Interviewer: The target is a DUF385 domain-containing protein from Actinomycetes: MLAVTHYRGADFLVSMLGPDASWVRDVEAAGGKAALRRQGRECPILLEEIPSEHRAQILRRYLAGAPGARPHLGLGPTAPLPEFHRIAPRHPVFRIHERPGSYVPRSARRDSRSEPRVAKTAVGS

The starting design is a 77-residue minibinder: MKITFESDGIKYSADMELSKNSARLEGVIDQNGIEYSPAPIEVKKDKKGRIIKASFLMEKADENDVSAYEVTIDLNQ

Predicted starting complex, target first:
Amino acid sequence: MLAVTHYRGADFLVSMLGPDASWVRDVEAAGGKAALRRQGRECPILLEEIPSEHRAQILRRYLAGAPGARPHLGLGPTAPLPEFHRIAPRHPVFRIHERPGSYVPRSARRDSRSEPRVAKTAVGS
Amino acid sequence: MKITFESDGIKYSADMELSKNSARLEGVIDQNGIEYSPAPIEVKKDKKGRIIKASFLMEKADENDVSAYEVTIDLNQ
């Protein structure tokens, strides 16, 4: 299950394992199309890959909330920002956009308990 | 709940929300009027499962200032 990283009003998914992670390959094969399960519903999304030079601060925020990722990346959340720039090319970051047909409840508060999930089946989902 | 705390000689005010396993800060501003966008790092619990410490990555709200540092808030009385 992938955690959503919220940064400056946008939501992101981070591949700690890199570009060869199976979910990353599935997303690429689907042209960025995926679905998130939120509050018992699937919301169609589009995942936009962020250029390497724009990833560092997102990775830092991701790492703050992902203690299990710290040994894998070899960095703590307070590491200097140039260290995040150095590893950024190896860790794809995707911005989450809603696609037509998403549920957007007017009364919904900030998500505090969402369990986001990237769809496993790529093409044709 | 409204809280005040100090880290590295800087005083802060914020609204804290505690749940069973997490802590969140909103409205974080320091003594100089600088606003922050904190990210939760971890919480520490006592033997009874109560949160007694919470750590945050303190990023400035101004996206042109990329500095960040860790703040730990002691909630134990």

Where is the site?

Designer: It takes in the target's Gln57, Arg60, Arg61, Ala64, Arg70 and Leu81 in helices, Tyr7 in a strand, and Arg8, Pro77, Thr78 and Ser125 in loops. Every structure and outcome here is computed, not measured.

Interviewer: The first trial gives the binder leucine in place of Ser37 and proline in place of Lys60. What happens?

Designer: These sit in strands 4 and 5, with no contacts to assign because the start has no reliable pose. The variant is a better predicted binder and becomes the parent, the design that further mutations build on. Leu37 rests against target Arg8 and makes a backbone hydrogen bond to target Arg61, while Pro60 makes one to Arg8. Either mutation could be responsible.

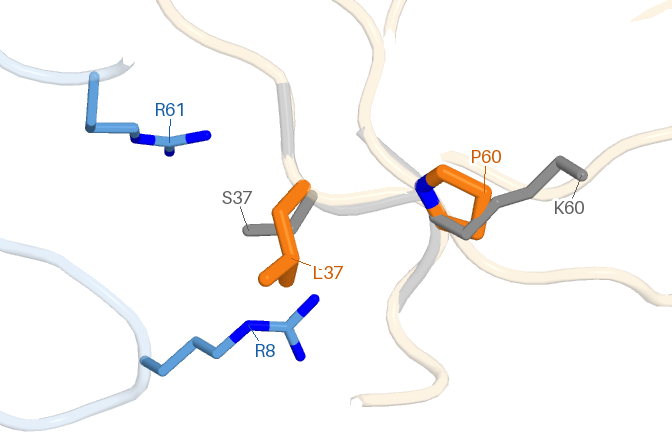
Leucine in place of Ser37 and proline in place of Lys60, with old side chains gray, new ones orange, and target Arg8 and Arg61 blue. Each close-up shows one of several predicted models, with close polar atoms joined by dashes; a bond that most other predictions lack is treated as absent in the text.

Interviewer: What about tyrosine in place of Leu37?

Designer: Leucine touches target Arg8 and Arg61. This mutation is predicted to be deleterious. No dependable pose emerges, perhaps because the ring is too bulky there.

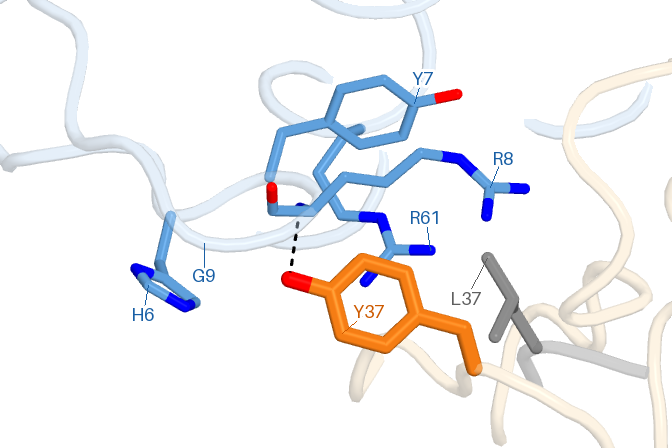
Tyrosine in place of Leu37, with target His6, Tyr7, Arg8, Gly9 and Arg61.

Interviewer: And valine in place of Pro40, with proline in place of Glu63?

Designer: Pro40, in strand 4, grazes target Ala64 and Gly65; Glu63, in a loop, grazes target Arg8. The pair is expected to enhance affinity, and both are kept. Those light contacts persist, Pro63 also brushes target Gln57, and binder Ile41 gains a backbone hydrogen bond to target Arg70. Removing a proline may let the strand settle, though neither mutation is tested alone.

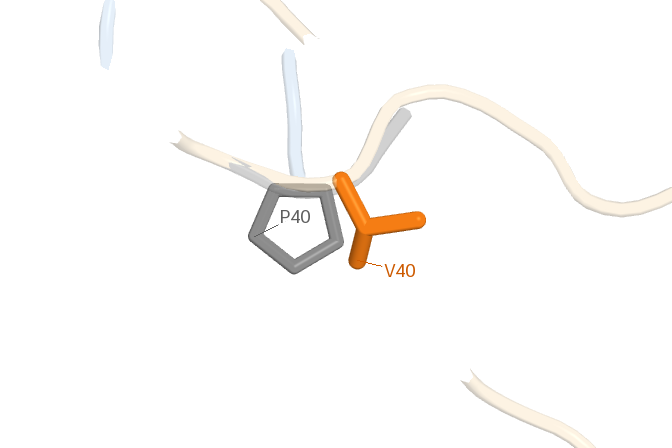
Valine in place of Pro40, with the old binder overlaid on the new pose and no target residue near enough to draw.

Interviewer: Next, glutamate in place of Thr4 and aspartate in place of Leu37?

Designer: Thr4, in strand 1, has no lasting target contact; Leu37 lies against target Arg8. This is a far poorer predicted binder. Asp37 keeps the backbone bond and adds a salt bridge to target Arg61, but the Arg8 packing goes. Binder Pro38 also loses its backbone bond to Arg61, and binder Glu59 its hydrogen bond and packing with target Tyr7. The new charge pair apparently cannot repay those losses.

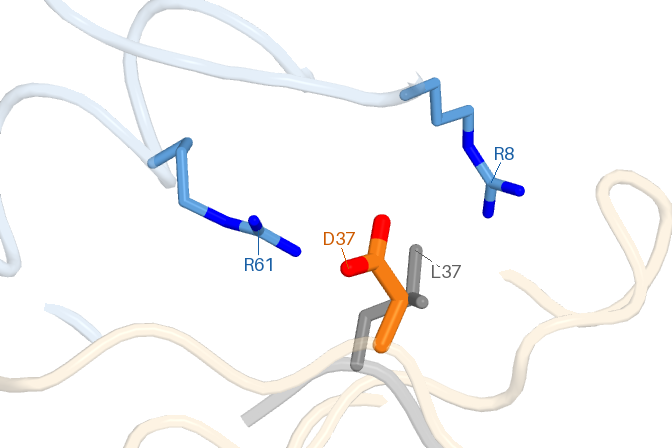
Aspartate in place of Leu37, with target Arg8 and Arg61.

Interviewer: What does glycine in place of Glu70 do?

Designer: Glu70, in strand 6, presses against target Thr78. The predicted effect is positive, so glycine joins the parent. It only skims Thr78, which suggests that glutamate crowds that spot or puts a charge where it has no partner.

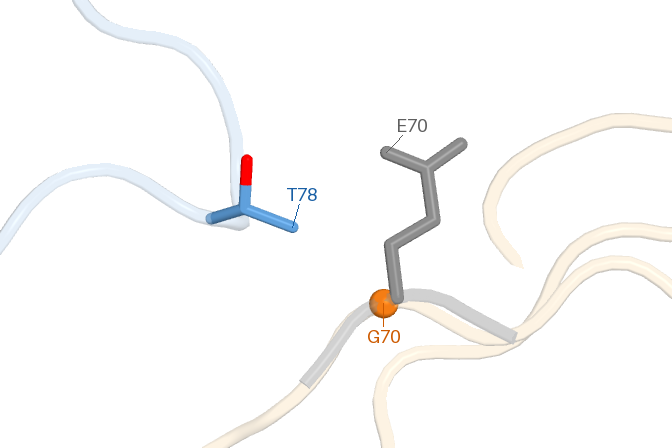
Glycine in place of Glu70, with target Thr78.

Interviewer: And histidine in place of Leu37?

Designer: Leucine supplies the packing against target Arg8. Histidine is expected to reduce affinity sharply. The backbone bond to target Arg61 survives, but that packing is lost and binder Glu59 leaves target Tyr7. A flat, polar ring probably fits the arginine's hydrocarbon stem less well.

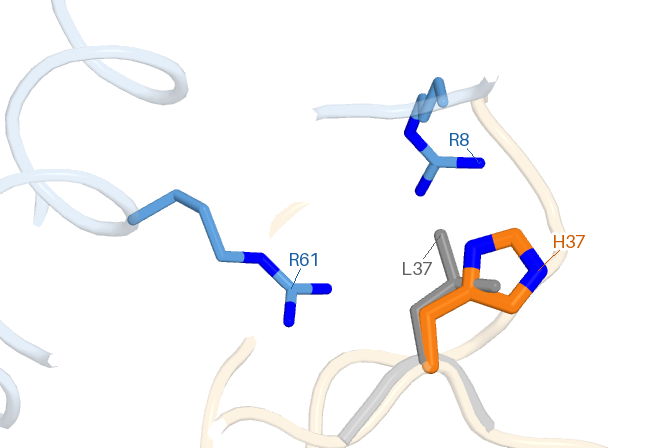
Histidine in place of Leu37, with target Arg8 and Arg61.

Interviewer: How about aspartate in place of Glu59, with serine in place of Ala61?

Designer: Glu59, in strand 5, holds target Tyr7 and forms salt bridges with target Arg8 and Arg60. Ala61, in a loop, has a backbone bond to Arg8. The predicted effect is strongly negative, with no trustworthy pose. Aspartate keeps the charge but may lack the reach, and serine could also contribute.

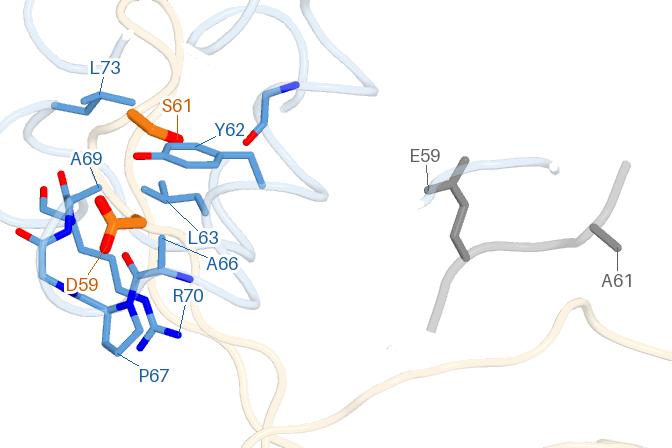
Aspartate in place of Glu59 and serine in place of Ala61, overlaid on the parent's pose, with target residues including Tyr62, Leu63, Pro67 and Arg70.

Interviewer: Glutamine in place of Ala39?

Designer: Ala39, in strand 4, sits against target Arg61. The variant is expected to be a much weaker binder. Glutamine touches Arg61 plus target Ala64 and Gly65, so the contacts alone don't explain it; the space may suit only a small side chain.

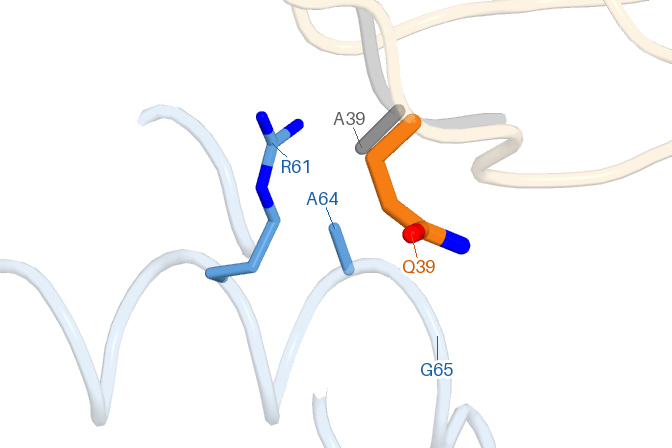
Glutamine in place of Ala39, with target Arg61, Ala64 and Gly65.

Interviewer: What of methionine in place of Arg24 and isoleucine in place of Leu37?

Designer: Arg24, in strand 3, makes no consistent contact, while Leu37 meets target Arg8 and Arg61. The pair is predicted to be neutral, and the parent stays. Met24 is likewise unengaged, and isoleucine reproduces leucine's contacts, suggesting that a similar branched hydrocarbon will serve.

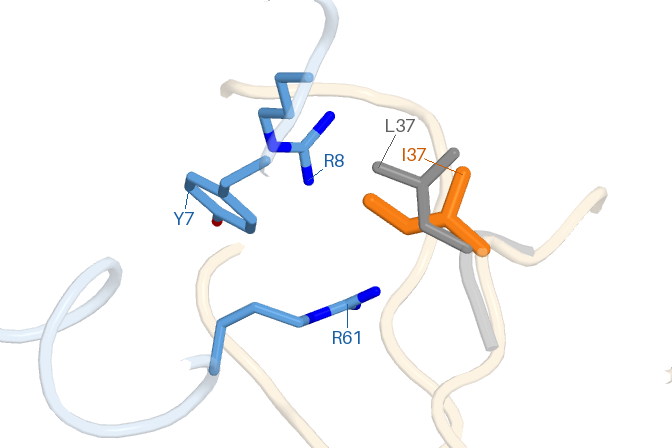
Isoleucine in place of Leu37, with target Tyr7, Arg8 and Arg61.

Interviewer: And aspartate in place of Leu37, with isoleucine in place of Val40?

Designer: Leu37 leans on target Arg8, and Val40 brushes target Ala64 and Gly65. This is a poorer predicted binder. Ile40 touches just as lightly, but the pose shifts and binder Arg24 meets target Ser114. Asp37 pairs with target Arg61, while the Arg8 packing and binder Glu59's hold on target Tyr7 disappear, which likely accounts for the decline.

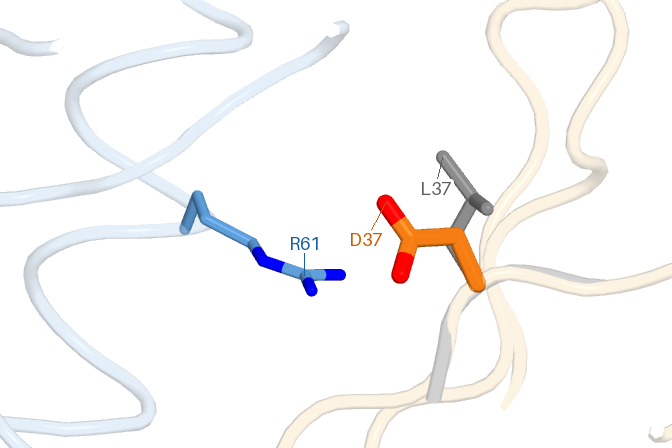
Aspartate in place of Leu37, with target Arg61 and the old binder overlaid on the new pose.

Interviewer: Suppose aspartate in place of Leu37 comes with alanine in place of Ile41?

Designer: Leu37 covers target Arg8; Ile41, also in strand 4, contacts target Pro77 and bonds through its backbone to target Arg70. The combination is predicted to be highly deleterious. The binder finds no convincing placement, plausibly because the strand loses nonpolar packing at both positions.

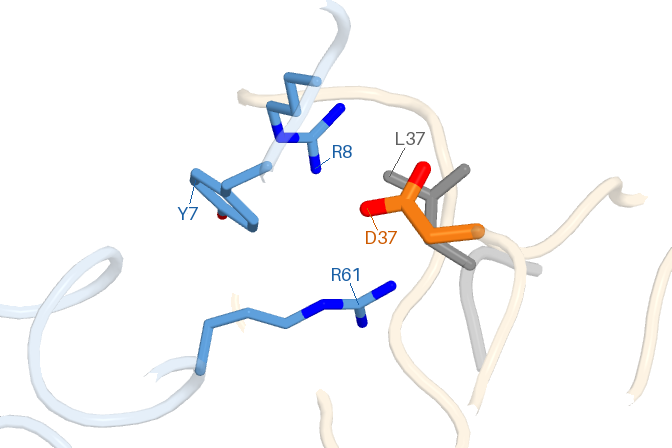
Aspartate in place of Leu37, overlaid on the parent's pose, with target Tyr7, Arg8 and Arg61.

Interviewer: Next, lysine in place of Glu59 and asparagine in place of Ser67?

Designer: Glu59 engages target Tyr7, Arg8 and Arg60, and Ser67, in a loop, just reaches Arg60. These mutations are expected to reduce affinity greatly. The pose becomes uncertain. Repulsion between lysine and the arginines is a likely cause, though asparagine's share is unknown.

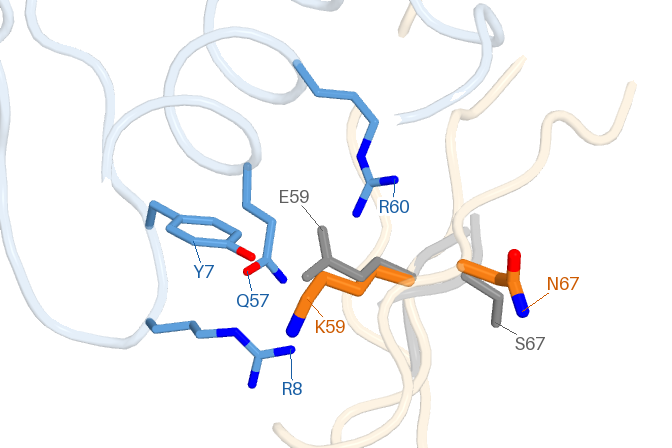
Lysine in place of Glu59 and asparagine in place of Ser67, overlaid on the parent's pose, with target Tyr7, Arg8, Gln57 and Arg60.

Interviewer: And lysine in place of Leu37?

Designer: Leucine's partners are target Arg8 and Arg61. The variant is a far poorer predicted binder, without a reliable pose. A positive charge is probably unwelcome beside those arginines.

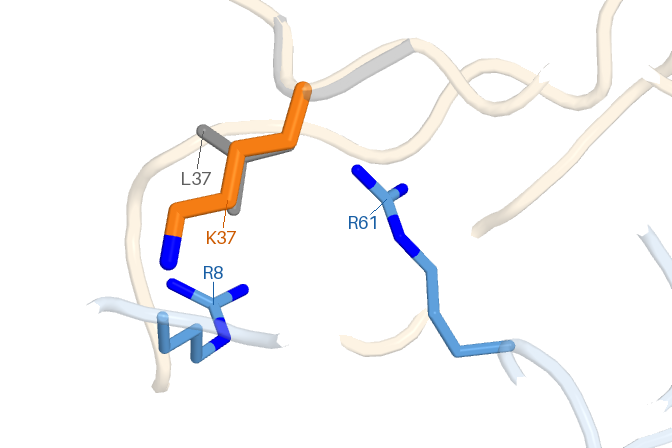
Lysine in place of Leu37, overlaid on the parent's pose, with target Arg8 and Arg61.

Interviewer: How does valine in place of Leu57 fare?

Designer: Leu57, in strand 5, nestles against target Arg60, Ala64 and Thr78. The predicted effect is strongly negative. Valine contacts target Pro77 and Thr78, and seems too short to reach the helix carrying Arg60 and Ala64.

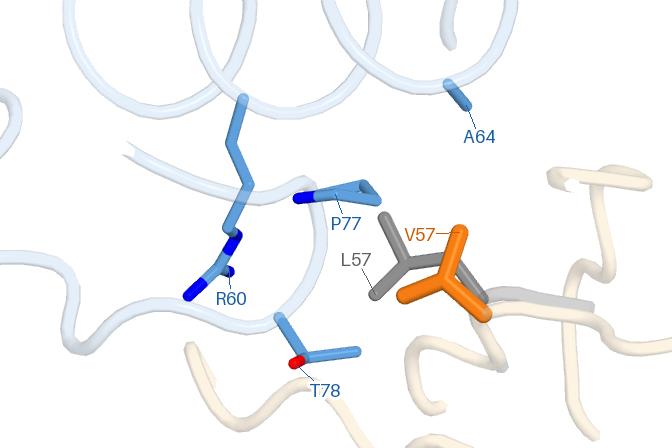
Valine in place of Leu57, with target Arg60, Ala64, Pro77 and Thr78.

Interviewer: What about glutamine in place of Arg24 and threonine in place of Gly70?

Designer: Arg24 has no stable target partner, and Gly70 skims target Thr78. This is expected to be a much weaker binder. Gln24 stays unengaged, Thr70 still only skims Thr78, and binder Leu57 adds contact with target Pro77. The contacts offer no clear cause, though threonine may crowd its neighbours.

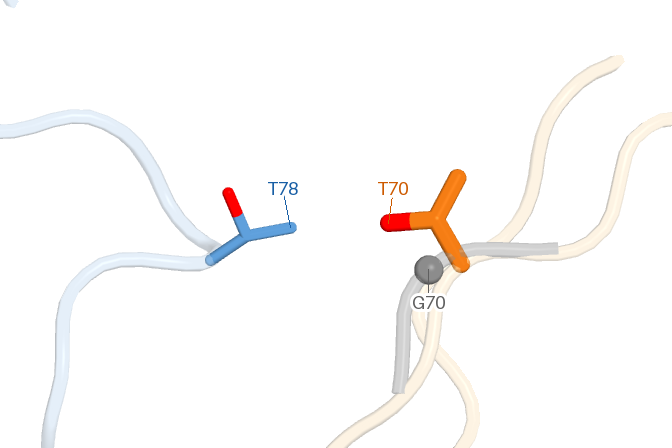
Threonine in place of Gly70, with target Thr78.

Interviewer: Aspartate in place of Pro60?

Designer: Pro60 makes a backbone bond to target Arg8. The mutation is predicted to be severely deleterious, leaving no dependable pose. Proline's ring may hold the backbone in a useful shape, which a complementary charge cannot replace.

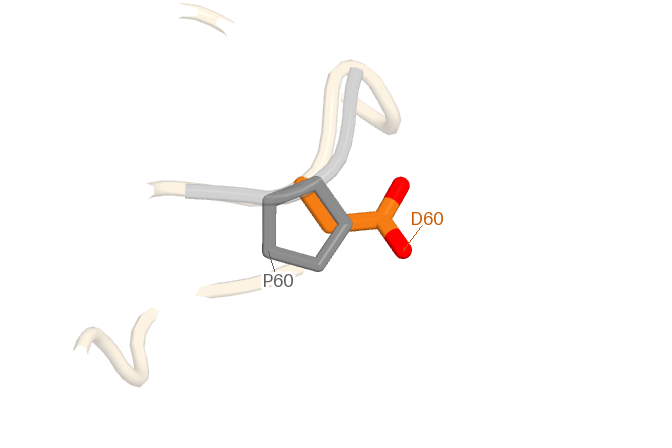
Aspartate in place of Pro60, overlaid on the parent's pose, with no target residue near enough to draw.

Interviewer: And aspartate in place of Glu59, with leucine in place of Ala68?

Designer: Glu59 links target Tyr7, Arg8 and Arg60, and Ala68, in a loop, rests on Arg60. The pair is expected to reduce affinity substantially. The pose is unresolved. A shortened acid is again suspect, but leucine might also be too large.

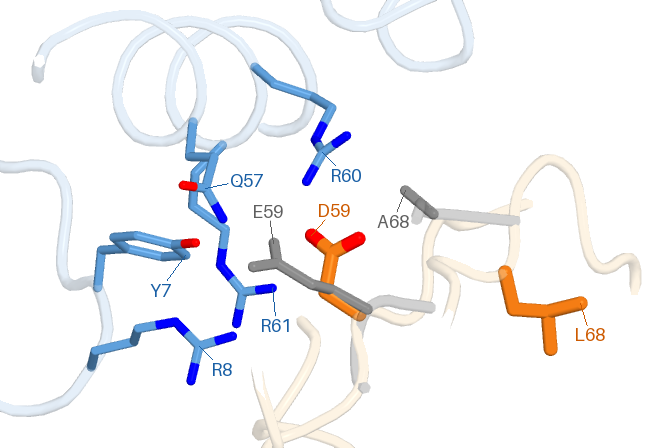
Aspartate in place of Glu59 and leucine in place of Ala68, overlaid on the parent's pose, with target Tyr7, Arg8, Gln57, Arg60 and Arg61.

Interviewer: What does lysine in place of Tyr69 do?

Designer: Tyr69, in strand 6, has no persistent target contact. The mutation is predicted to be beneficial and is kept. Lys69 merely grazes target Thr78, too little to explain the gain.

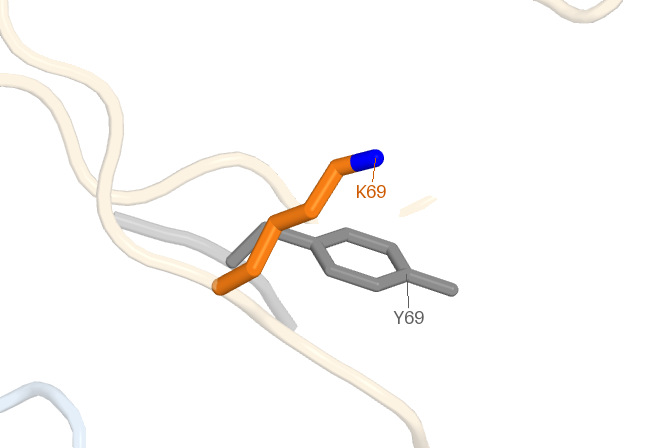
Lysine in place of Tyr69, with no target residue near enough to draw.

Interviewer: Which design comes out best overall?

Designer: The one carrying Leu37, Val40, Pro60, Pro63, Lys69 and Gly70. It is a far better predicted binder than the start, with a confidently modelled interface: MKITFESDGIKYSADMELSKNSARLEGVIDQNGIEYLPAVIEVKKDKKGRIIKASFLMEPADPNDVSAKGVTIDLNQ

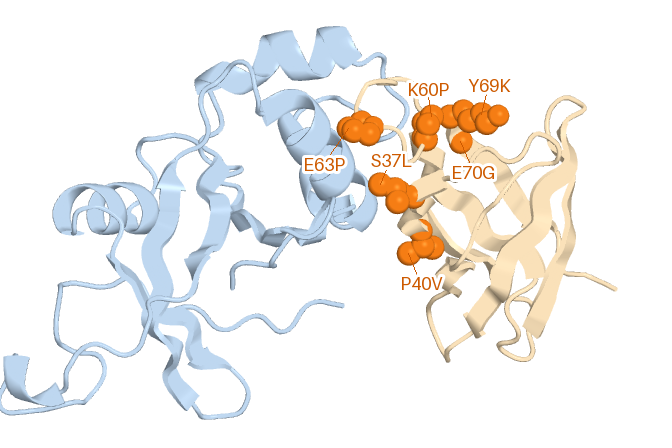
The final complex, with the target pale blue, the binder pale orange and side chains that differ from the start as orange spheres.

Interviewer: So what does this target want from a binder?

Designer: The predictions favor strands 4 and 5 and the following loop lying against an arginine-rich surface. Backbone hydrogen bonds join binder Leu37 and Pro38 to target Arg61, Ile41 to target Arg70, Pro60 and Ala61 to target Arg8, and Val66 to target Arg60.

For binder side chains, they favor leucine or isoleucine at 37, a small alanine at 39, leucine's reach at 57, proline at 60, glycine at 70, and glutamate at 59 to span target Tyr7, Arg8 and Arg60. Nonpolar packing also comes from binder Ile41 against target Pro77, Val66 against target Gln57 and Leu81, and Ala68 against target Arg60, though no trial isolates these.

They disfavor charged or aromatic residues at binder position 37, extra bulk at 39, a shorter side chain at 57, aspartate at 60 and, judging from paired mutations, a shorter acid or a positive charge at 59. Even among so many arginines, an added acid is not predicted to make up for lost fit.